Scientist: An aspartate on a helix sits amid several binder side chains at this site. The target is a bacterial Mov34/MPN/PAD-1 family protein: MTEHSTAPSVSITDSALAAIASESRRSADGLETGGILLGTESPNGISVRHAGGPGPNARRAPRRFLRDLQHAQQLAAEAWTRDGSQWIGEWHTHPSGDLAPSDLDLDSYLRHLHDPDLRLDRFVAIIVGGVSDHDPIAATWLIERHQAQAMSLRREHE

The starting binder is a nanobody: DVQLVESGGGVVQPGGSLRLSCVASGYTGILSSMGWYRQAPGKEREKVAHIYRYDLKLYADSAKGRFTISRDESKNTVYLQMNSLRPEDTAAYYCRAFDNERNVYYWGQGTLVTVSS

In silico complex, binder last:
């Protein structure tokens, strides 16, 4: 049955998960929020080490989120300096509770993956539909140029 | 106005094949995604297969290995080749397209597929 190679795993630090949960509570106002995901990629898997917030100039709407690009660039530079983390994806909330990327989301991810200046082979998306106690209710998606799939998200206990 | 018109439905025996087509008219660009949903009587509408920008194709588990989606961008037309059809594939099949410029979806009126012995 399972003689195939194992698909890459996606994991997340406790601190990144907490940051997502904390910012996600703002979607109680019915508007999406989110940020970039920063981490490392290896043959064995993808580690989400940091999650950014929206930034002061983000545009939040019920079914659209446009992050503050300058803020995101600044966070990416800081993460690289701190621990070598790179931009590996994004996260955002769906106030409706839907855990799948919209067609608008997928269109954006595909444009990133096909941008030669970004040099991305994979793009991680974490879609948050709510928060229960201290954890986000979320689904994790791995987007590649020719496939997209839901992934389990494993916690990296620090 | 953008209109989606499906064709290719019909009655077929189990194991048979059908090819659905959907033409988008009234749109002057390339729609960022096009694909197919289906709805069997008494069931919720479900995704079947969709094709996105840069030729990314996503299939429902029930369609993988049996159905193939393709697009002719010059005609804003999407096709669904359905092989090895089963009675549980019986449904109304609806074309859907996404217009990322207006952030809106367009739906066709549906074409009926019946798989019966």
């Amino acid at each position: 049955m399972t003689e195939h190679s194992t698909a890459p795993s996606v994991s997340i630090t406790d601190s990144a998960l907490a940051a997502i949960a904390s910012e996600s509570r703002r979607s109680a106002d019915g508007l999406e929020t989110g940020g970039i995901l920063l981490g490392t990629e290896s043959p064995n898997g993808i580690s989400v080490r940091h999650a950014g917030g929206p930034g002061p100039n983000a545009r939040r709407a019920p079914r659209r989120f446009l992050r503050d690009l300058q803020h995101a660039q600044q966070l990416a530079a800081e993460a690289w300096t701190r621990d070598g983390s790179q931009w590996i994806g994004e996260w955002h909330t769906h106030p409706s509770g839907d855990l799948a990327p919209s067609d608008l989301d997928l269109d954006s991810y595909l444009r990133h993956l096909h941008d030669p200046d970004l040099r991305l082979d994979r793009f991680v998306a974490i879609i948050v539909g709510g928060v229960s106690d201290h954890d986000p209710i979320a689904a994790t998606w791995l987007i590649e140029r020719h496939q997209a799939q839901a992934m389990s998200l494993r916690r990296e206990h620090e | 106005d953008v209109q989606l018109v499906e064709s290719g439905g019909g009655v077929v025996q189990p194991g048979g094949s059908l090819r659905l087509s959907c033409v988008a008219s009234g749109y002057t660009g390339i729609l960022s995604s096009m694909g197919w949903y289906r709805q069997a009587p008494g069931k919720e509408r479900e995704k079947v297969a969709h094709i996105y920008r840069y030729d990314l194709k996503l299939y429902a588990d029930s369609a993988k290995g049996r159905f193939t989606i393709s697009r002719d961008e010059s005609k804003n037309t999407v096709y669904l080749q359905m092989n090895s059809l089963r009675p549980e594939d019986t449904a109304a099949y609806y074309c859907r397209a996404f217009d990322n410029e207006r952030n809106v979806y367009y739906w066709g009126q549906g074409t009926l597929v019946t798989v019966s012995s």

How do they meet?

Colleague: All structures and outcomes here are computed, and none has been tested experimentally. Numbering runs sequentially along each chain, without an antibody scheme. That aspartate is target Asp103, met by binder Ser33, Arg96, Phe98 and Tyr105. The binder's CDR2 loop lies along target Leu106, Asp107, Leu110 and His114 and reaches a nearby loop and strand. Each round edits the binder and is compared with the reference, the best design so far.

Scientist: What comes of S33T in CDR1, with R96H, F98E and N103S in CDR3?

Colleague: Predicted binding is weaker. Target Asp103 loses its hydrogen bond from Ser33 and its salt bridge from Arg96, though framework Lys47 supplies another bridge. Glu98 also puts a negative charge beside it, where phenylalanine offered a nonpolar face. Any of these could contribute.

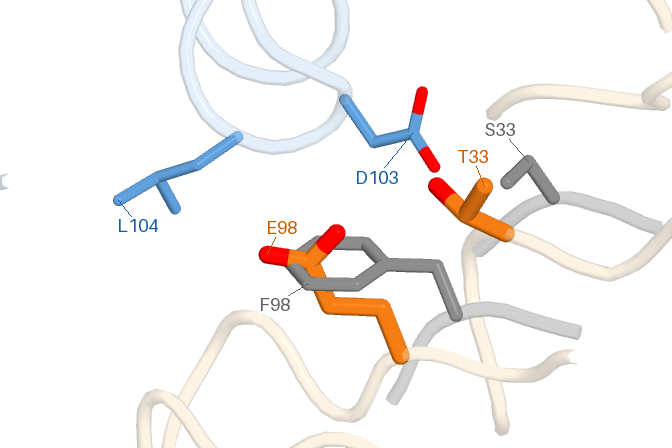
F98E and S33T near target Asp103 and Leu104, with old side chains gray, new ones orange and target residues blue. The close-ups each come from a single predicted structure, whose polar contacts are dashed; the discussion ignores those that don't recur across predictions.

Scientist: And Y54R, in CDR2?

Colleague: The calculation strongly disfavors it and gives no reliable pose. Tyr54 rests against target Leu110 and His114, and a flexible, charged arginine is probably a poor substitute for that ring.

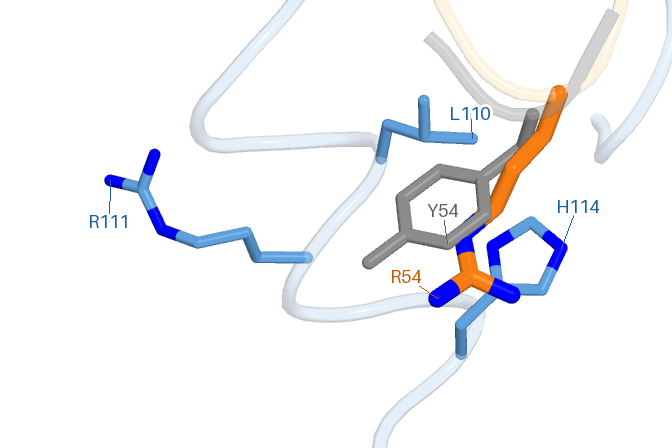
Y54R with target Leu110, Arg111 and His114.

Scientist: What does S32R do in CDR1?

Colleague: Predicted binding is essentially unchanged. Ser32 only grazes target Asp107, and arginine finds no lasting partner, so a nearby opposite charge does not guarantee a salt bridge. The starting design remains the reference.

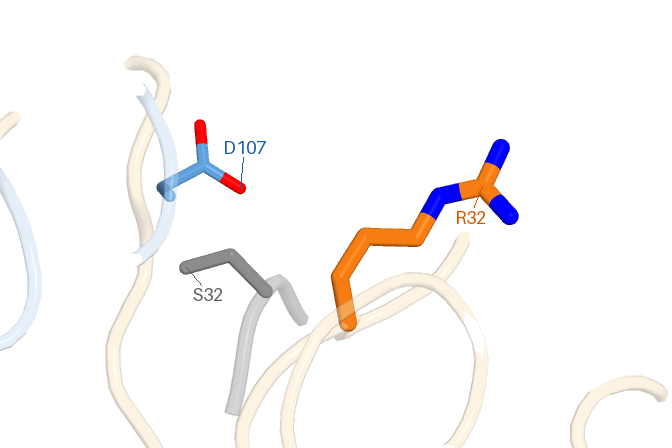
S32R near target Asp107.

Scientist: How about S32G together with L56F in CDR2?

Colleague: The pair is favored by the calculation and becomes the reference. Leu56 touches target Leu110, His146 and Gln147; phenylalanine keeps those and extends to Arg145 and Ala148. Gly32 still just brushes target Asp107, which loses its hydrogen bond from binder Asn100. The broader ring is a plausible cause, though the edits are not separated.

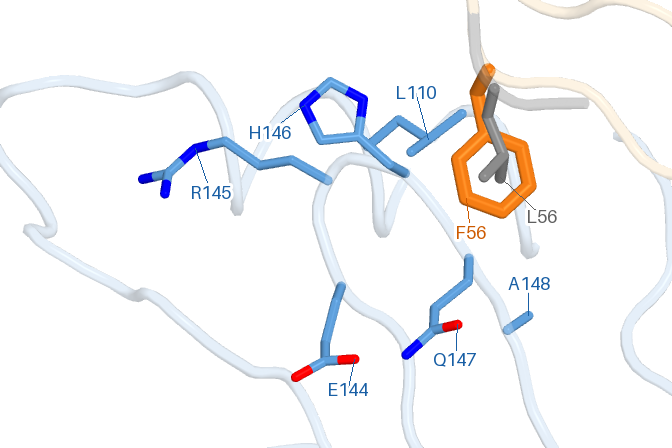
L56F with target Leu110 and the stretch from Glu144 to Ala148.

Scientist: What happens with S33D and F98Y?

Colleague: Predicted binding is much weaker. Ser33's hydrogen bond to target Asp103 gives way to a meeting of negative charges, which likely repel. Tyr98 keeps contact with target Leu104, but both it and binder Tyr105 lose Asp103.

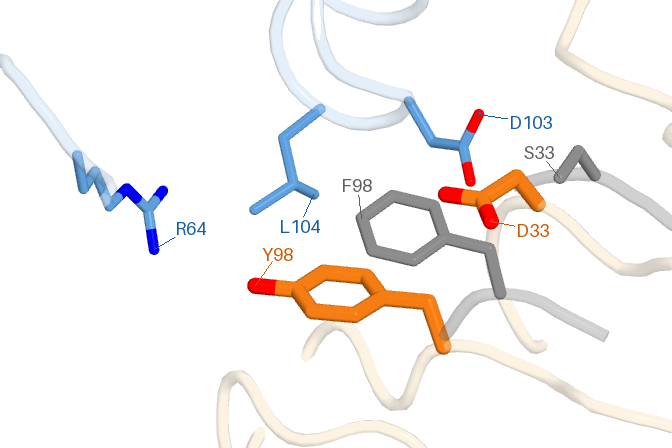
F98Y and S33D with target Arg64, Asp103 and Leu104.

Scientist: And F98Y alone?

Colleague: It is disfavored too, though less heavily. Tyrosine covers target Asp103 and Leu104 as phenylalanine does, but binder Arg53 loses its salt bridge to target Asp107. The added hydroxyl may shift the fit. The comparison also suggests that S33D carries a cost of its own.

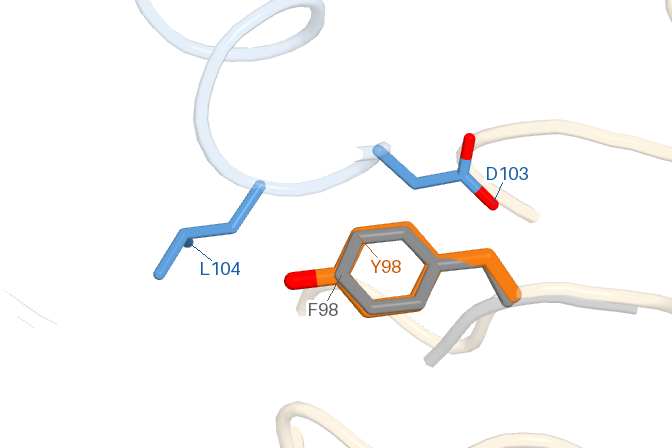
F98Y beside target Asp103 and Leu104.

Scientist: Suppose the round combines F98L and N103D.

Colleague: Then predicted binding is weaker. Leu98 retains the ring's contacts with target Asp103 and Leu104. The binder's new aspartate lies against target Arg64 without a salt bridge, whereas its asparagine skimmed target Arg63 and Leu104. Binder Lys47 and Asn100 even gain polar bonds, so the contacts leave the decline unexplained.

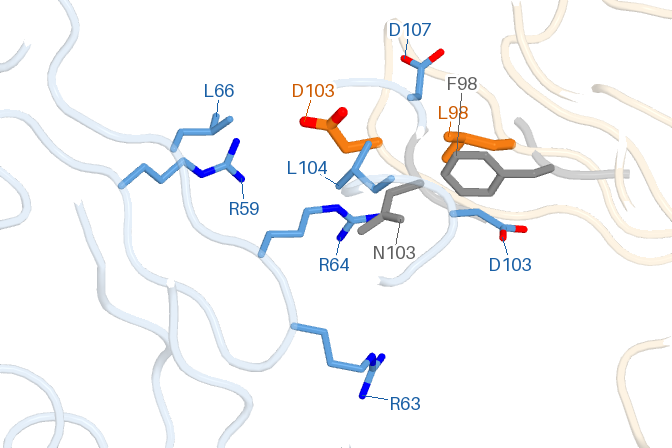
F98L and N103D with target residues including Arg63, Arg64, Asp103 and Leu104.

Scientist: What about Y52R in CDR2?

Colleague: It is heavily disfavored, and the pose becomes uncertain. In the reference, Tyr52 hydrogen-bonds to target Asp103 while lying against Leu106 and Leu110. Arginine could in principle pair with the acid, but presumably cannot cover the leucines as a ring does.

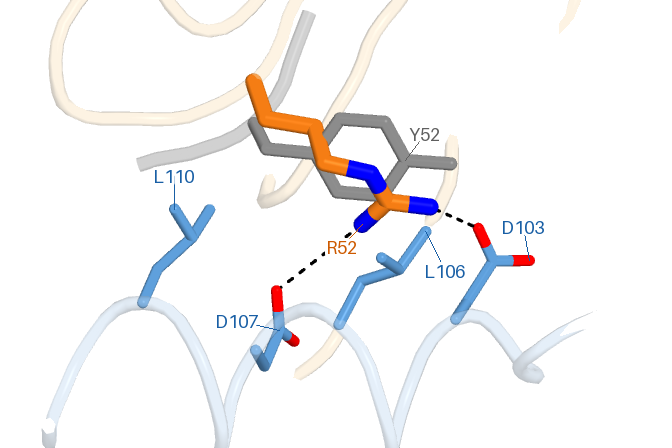
Y52R with target Asp103, Leu106, Asp107 and Leu110.

Scientist: How do F56S and F98H fare?

Colleague: Predicted binding is far weaker. Ser56 still touches target Leu110 and hydrogen-bonds to the backbone of Arg145, but gives up His146, Gln147 and Ala148. His98 keeps phenylalanine's partners with a more polar ring. The lost coverage at position 56 is a likely factor, though neither edit is isolated.

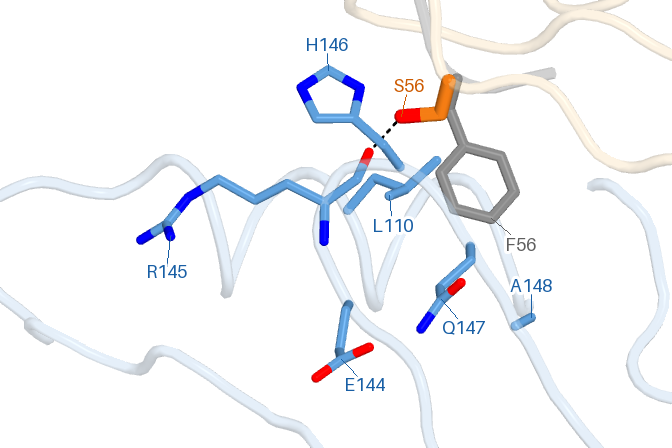
F56S with target Leu110 and Glu144 through Ala148.

Scientist: And N103I in CDR3?

Colleague: The calculation disfavors it. Isoleucine settles against target Arg64 and Leu104, where asparagine only skims Arg63 and Leu104. Closer contact brings no predicted benefit here, and the reason is unclear.

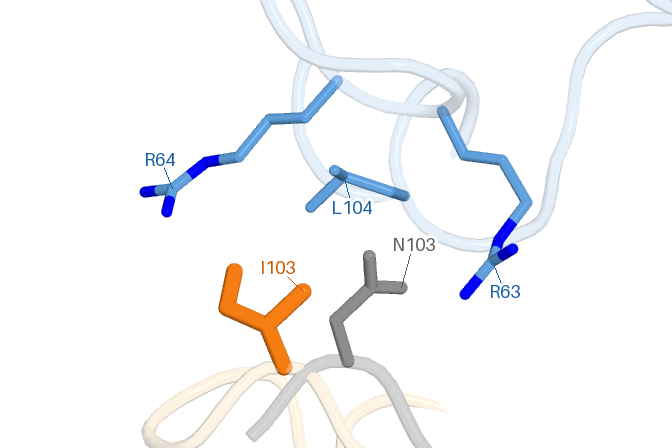
N103I near target Arg63, Arg64 and Leu104.

Scientist: Take Y52T, F56N and L58I in CDR2, plus Y105L in CDR3.

Colleague: Predicted binding is much weaker, with no trustworthy placement of the binder. The round removes the rings of Tyr52 and Phe56 from around target Leu110, and that of Tyr105 from Asp103. Smaller side chains probably leave too much uncovered, but no single edit can be blamed.

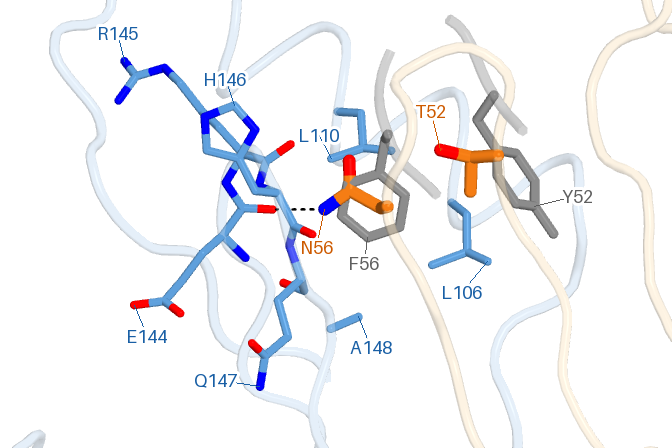
F56N and Y52T with target Leu106, Leu110 and Glu144 through Ala148.

Scientist: What of N100W and Y105F, both in CDR3?

Colleague: They are strongly disfavored. Asn100 lies against target Asp107, while the bulky tryptophan meets Leu104 instead. Phe105, lacking tyrosine's hydroxyl, hardly reaches target Asp103. Both acids lose a close polar neighbor, which may explain the drop.

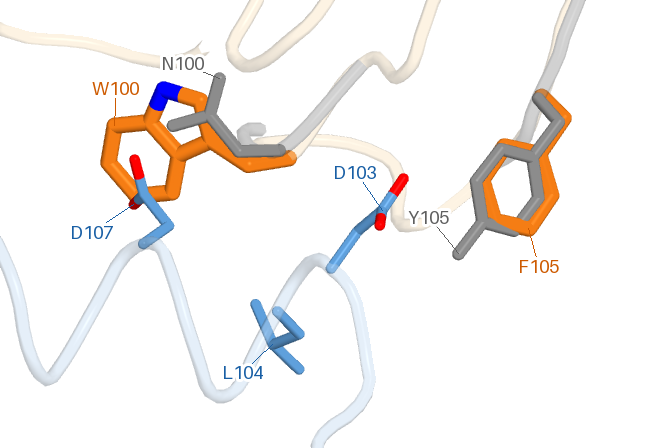
N100W and Y105F with target Asp103, Leu104 and Asp107.

Scientist: What does G32N do in CDR1?

Colleague: It makes predicted binding weaker. Asparagine hydrogen-bonds to target Asp107, which glycine only brushes, and binder Asn100 bonds there too. However, binder Tyr52 loses target Leu110, and the new bonds may not repay that nonpolar contact.

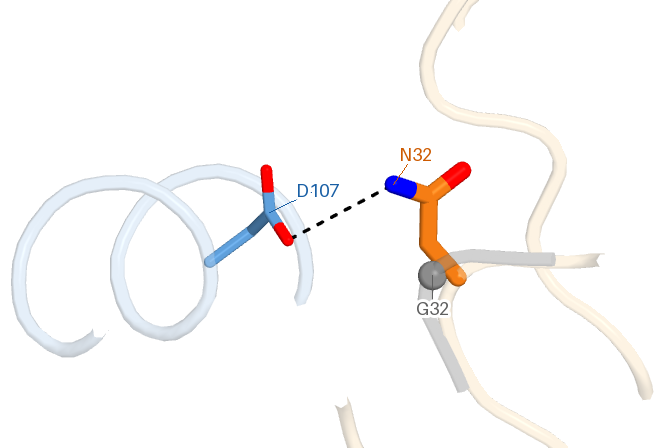
G32N beside target Asp107.

Scientist: How about L58I in CDR2, with F98L, N100S and E101D in CDR3?

Colleague: Predicted binding is stronger, and this becomes the reference. Ser100 hydrogen-bonds to target Asp107 and Arg111, where asparagine simply leaned on Asp107. Asp101 forms a salt bridge with Arg111, whereas glutamate had no stable partner. Leu98 preserves the contacts with target Asp103 and Leu104, Ile58 stays peripheral, and binder Lys47 bridges to Asp103. The shorter polar side chains may fit these charges better, but the edits share the credit.

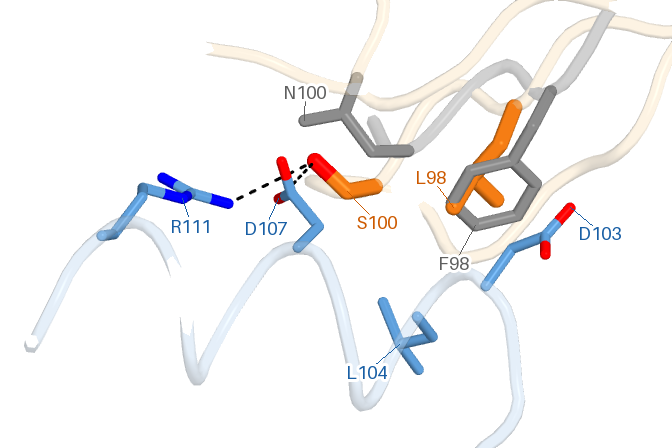
N100S and F98L with target Asp103, Leu104, Asp107 and Arg111.

Scientist: And Y52H with Y54H?

Colleague: That pair is disfavored by the calculation. His52 keeps tyrosine's neighbors but lacks its hydrogen bond to target Asp103, and binder Ser33 loses its bond there too. His54 retains target His114 but loses Leu110. The smaller rings seem to do only part of the tyrosines' work.

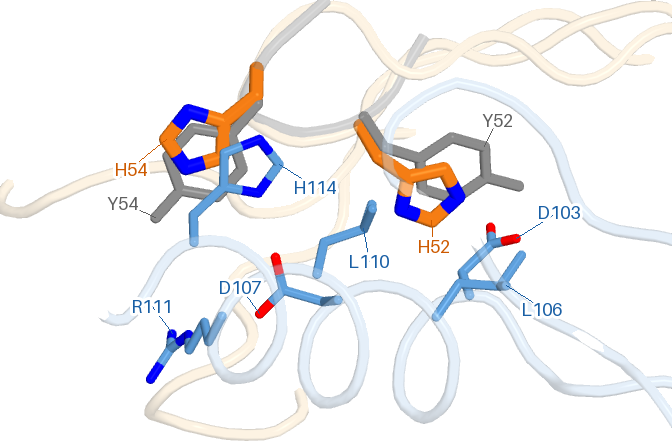
Y52H and Y54H along the target helix from Asp103 to His114.

Scientist: What happens with Y54N?

Colleague: Predicted binding is far weaker, and no dependable pose emerges. A short amide presumably cannot span target Leu110 and His114. Together with the arginine and histidine variants, this suggests that position 54 needs a large aromatic face.

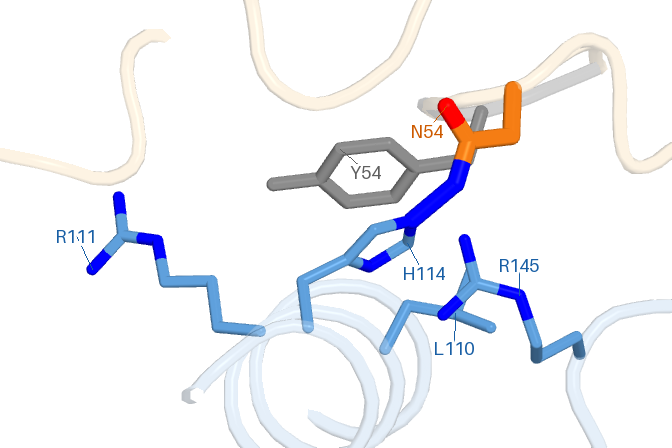
Y54N with target Leu110, Arg111, His114 and Arg145.

Scientist: Consider I58F, L98V, S100D and Y105G.

Colleague: The calculation disfavors the set. Asp100 bridges to target Arg111 but brings its charge close to Asp107, which loses its salt bridge with binder Arg53. Val98 and Gly105 no longer reach target Asp103, and Ser33 switches from Asp103 to Asp107. Phe58 finds no lasting contact. The gains apparently fail to offset the disruption around the acids.

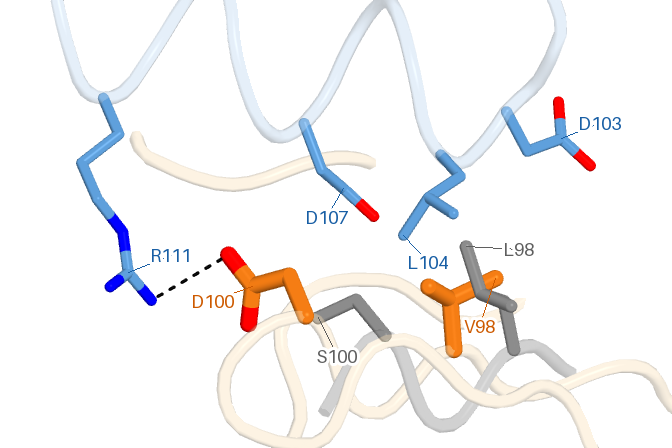
S100D and L98V with target Asp103, Leu104, Asp107 and Arg111.

Scientist: And L31F in CDR1?

Colleague: It is favored by the calculation and becomes the reference. Neither leucine nor phenylalanine holds a contact with the target, and binder Ser100 loses its hydrogen bond to target Arg111, so the contacts do not explain the gain. An effect on loop shape is only a guess.

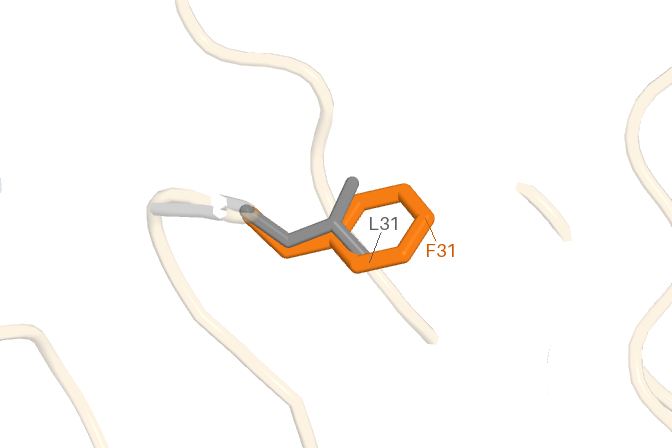
L31F, with no target residue close enough to be drawn.

Scientist: Which design is best overall?

Colleague: This reference, carrying L31F, S32G, L56F, L58I, F98L, N100S and E101D. Its predicted binding is much stronger than the starting design's, and its interface is modelled with confidence. Its sequence is: DVQLVESGGGVVQPGGSLRLSCVASGYTGIFGSMGWYRQAPGKEREKVAHIYRYDFKIYADSAKGRFTISRDESKNTVYLQMNSLRPEDTAAYYCRALDSDRNVYYWGQGTLVTVSS

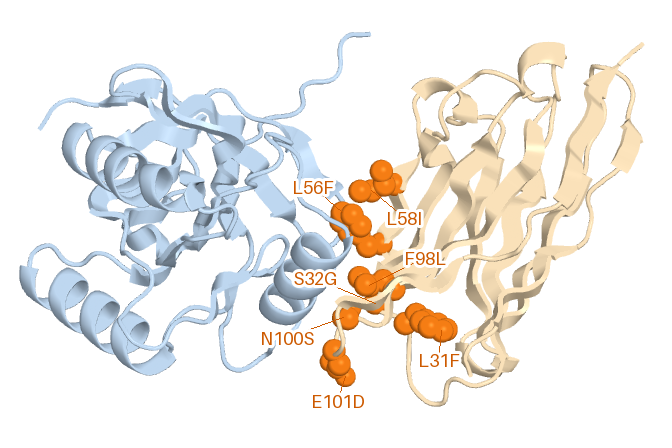
The whole final complex, with the target pale blue, the binder pale orange and side chains that differ from the start as orange spheres.

Scientist: So what does this target want from a binder?

Colleague: The predictions favor positive charges and hydrogen-bond donors around its helical acids. Target Asp103 takes salt bridges from binder Lys47 and Arg96 and hydrogen bonds from Ser33 and Tyr52, with Tyr105 alongside. Target Asp107 pairs with binder Arg53 and the small, polar Ser100. Binder Asp101 ends with a backbone hydrogen bond to target Arg64, so its earlier salt bridge seems less essential.

They also favor large aromatic side chains around target Leu110: binder Tyr52 toward Leu106, Tyr54 toward His114, and Phe56 across Arg145 to Ala148. Binder position 98 suits leucine or phenylalanine against target Leu104, with binder Asn103 left in place nearby.

They argue against shrinking or charging the CDR2 rings, placing acids at binder positions 33, 98 or 100, and trading nonpolar contact for an extra hydrogen bond, though much of that evidence comes from combined edits.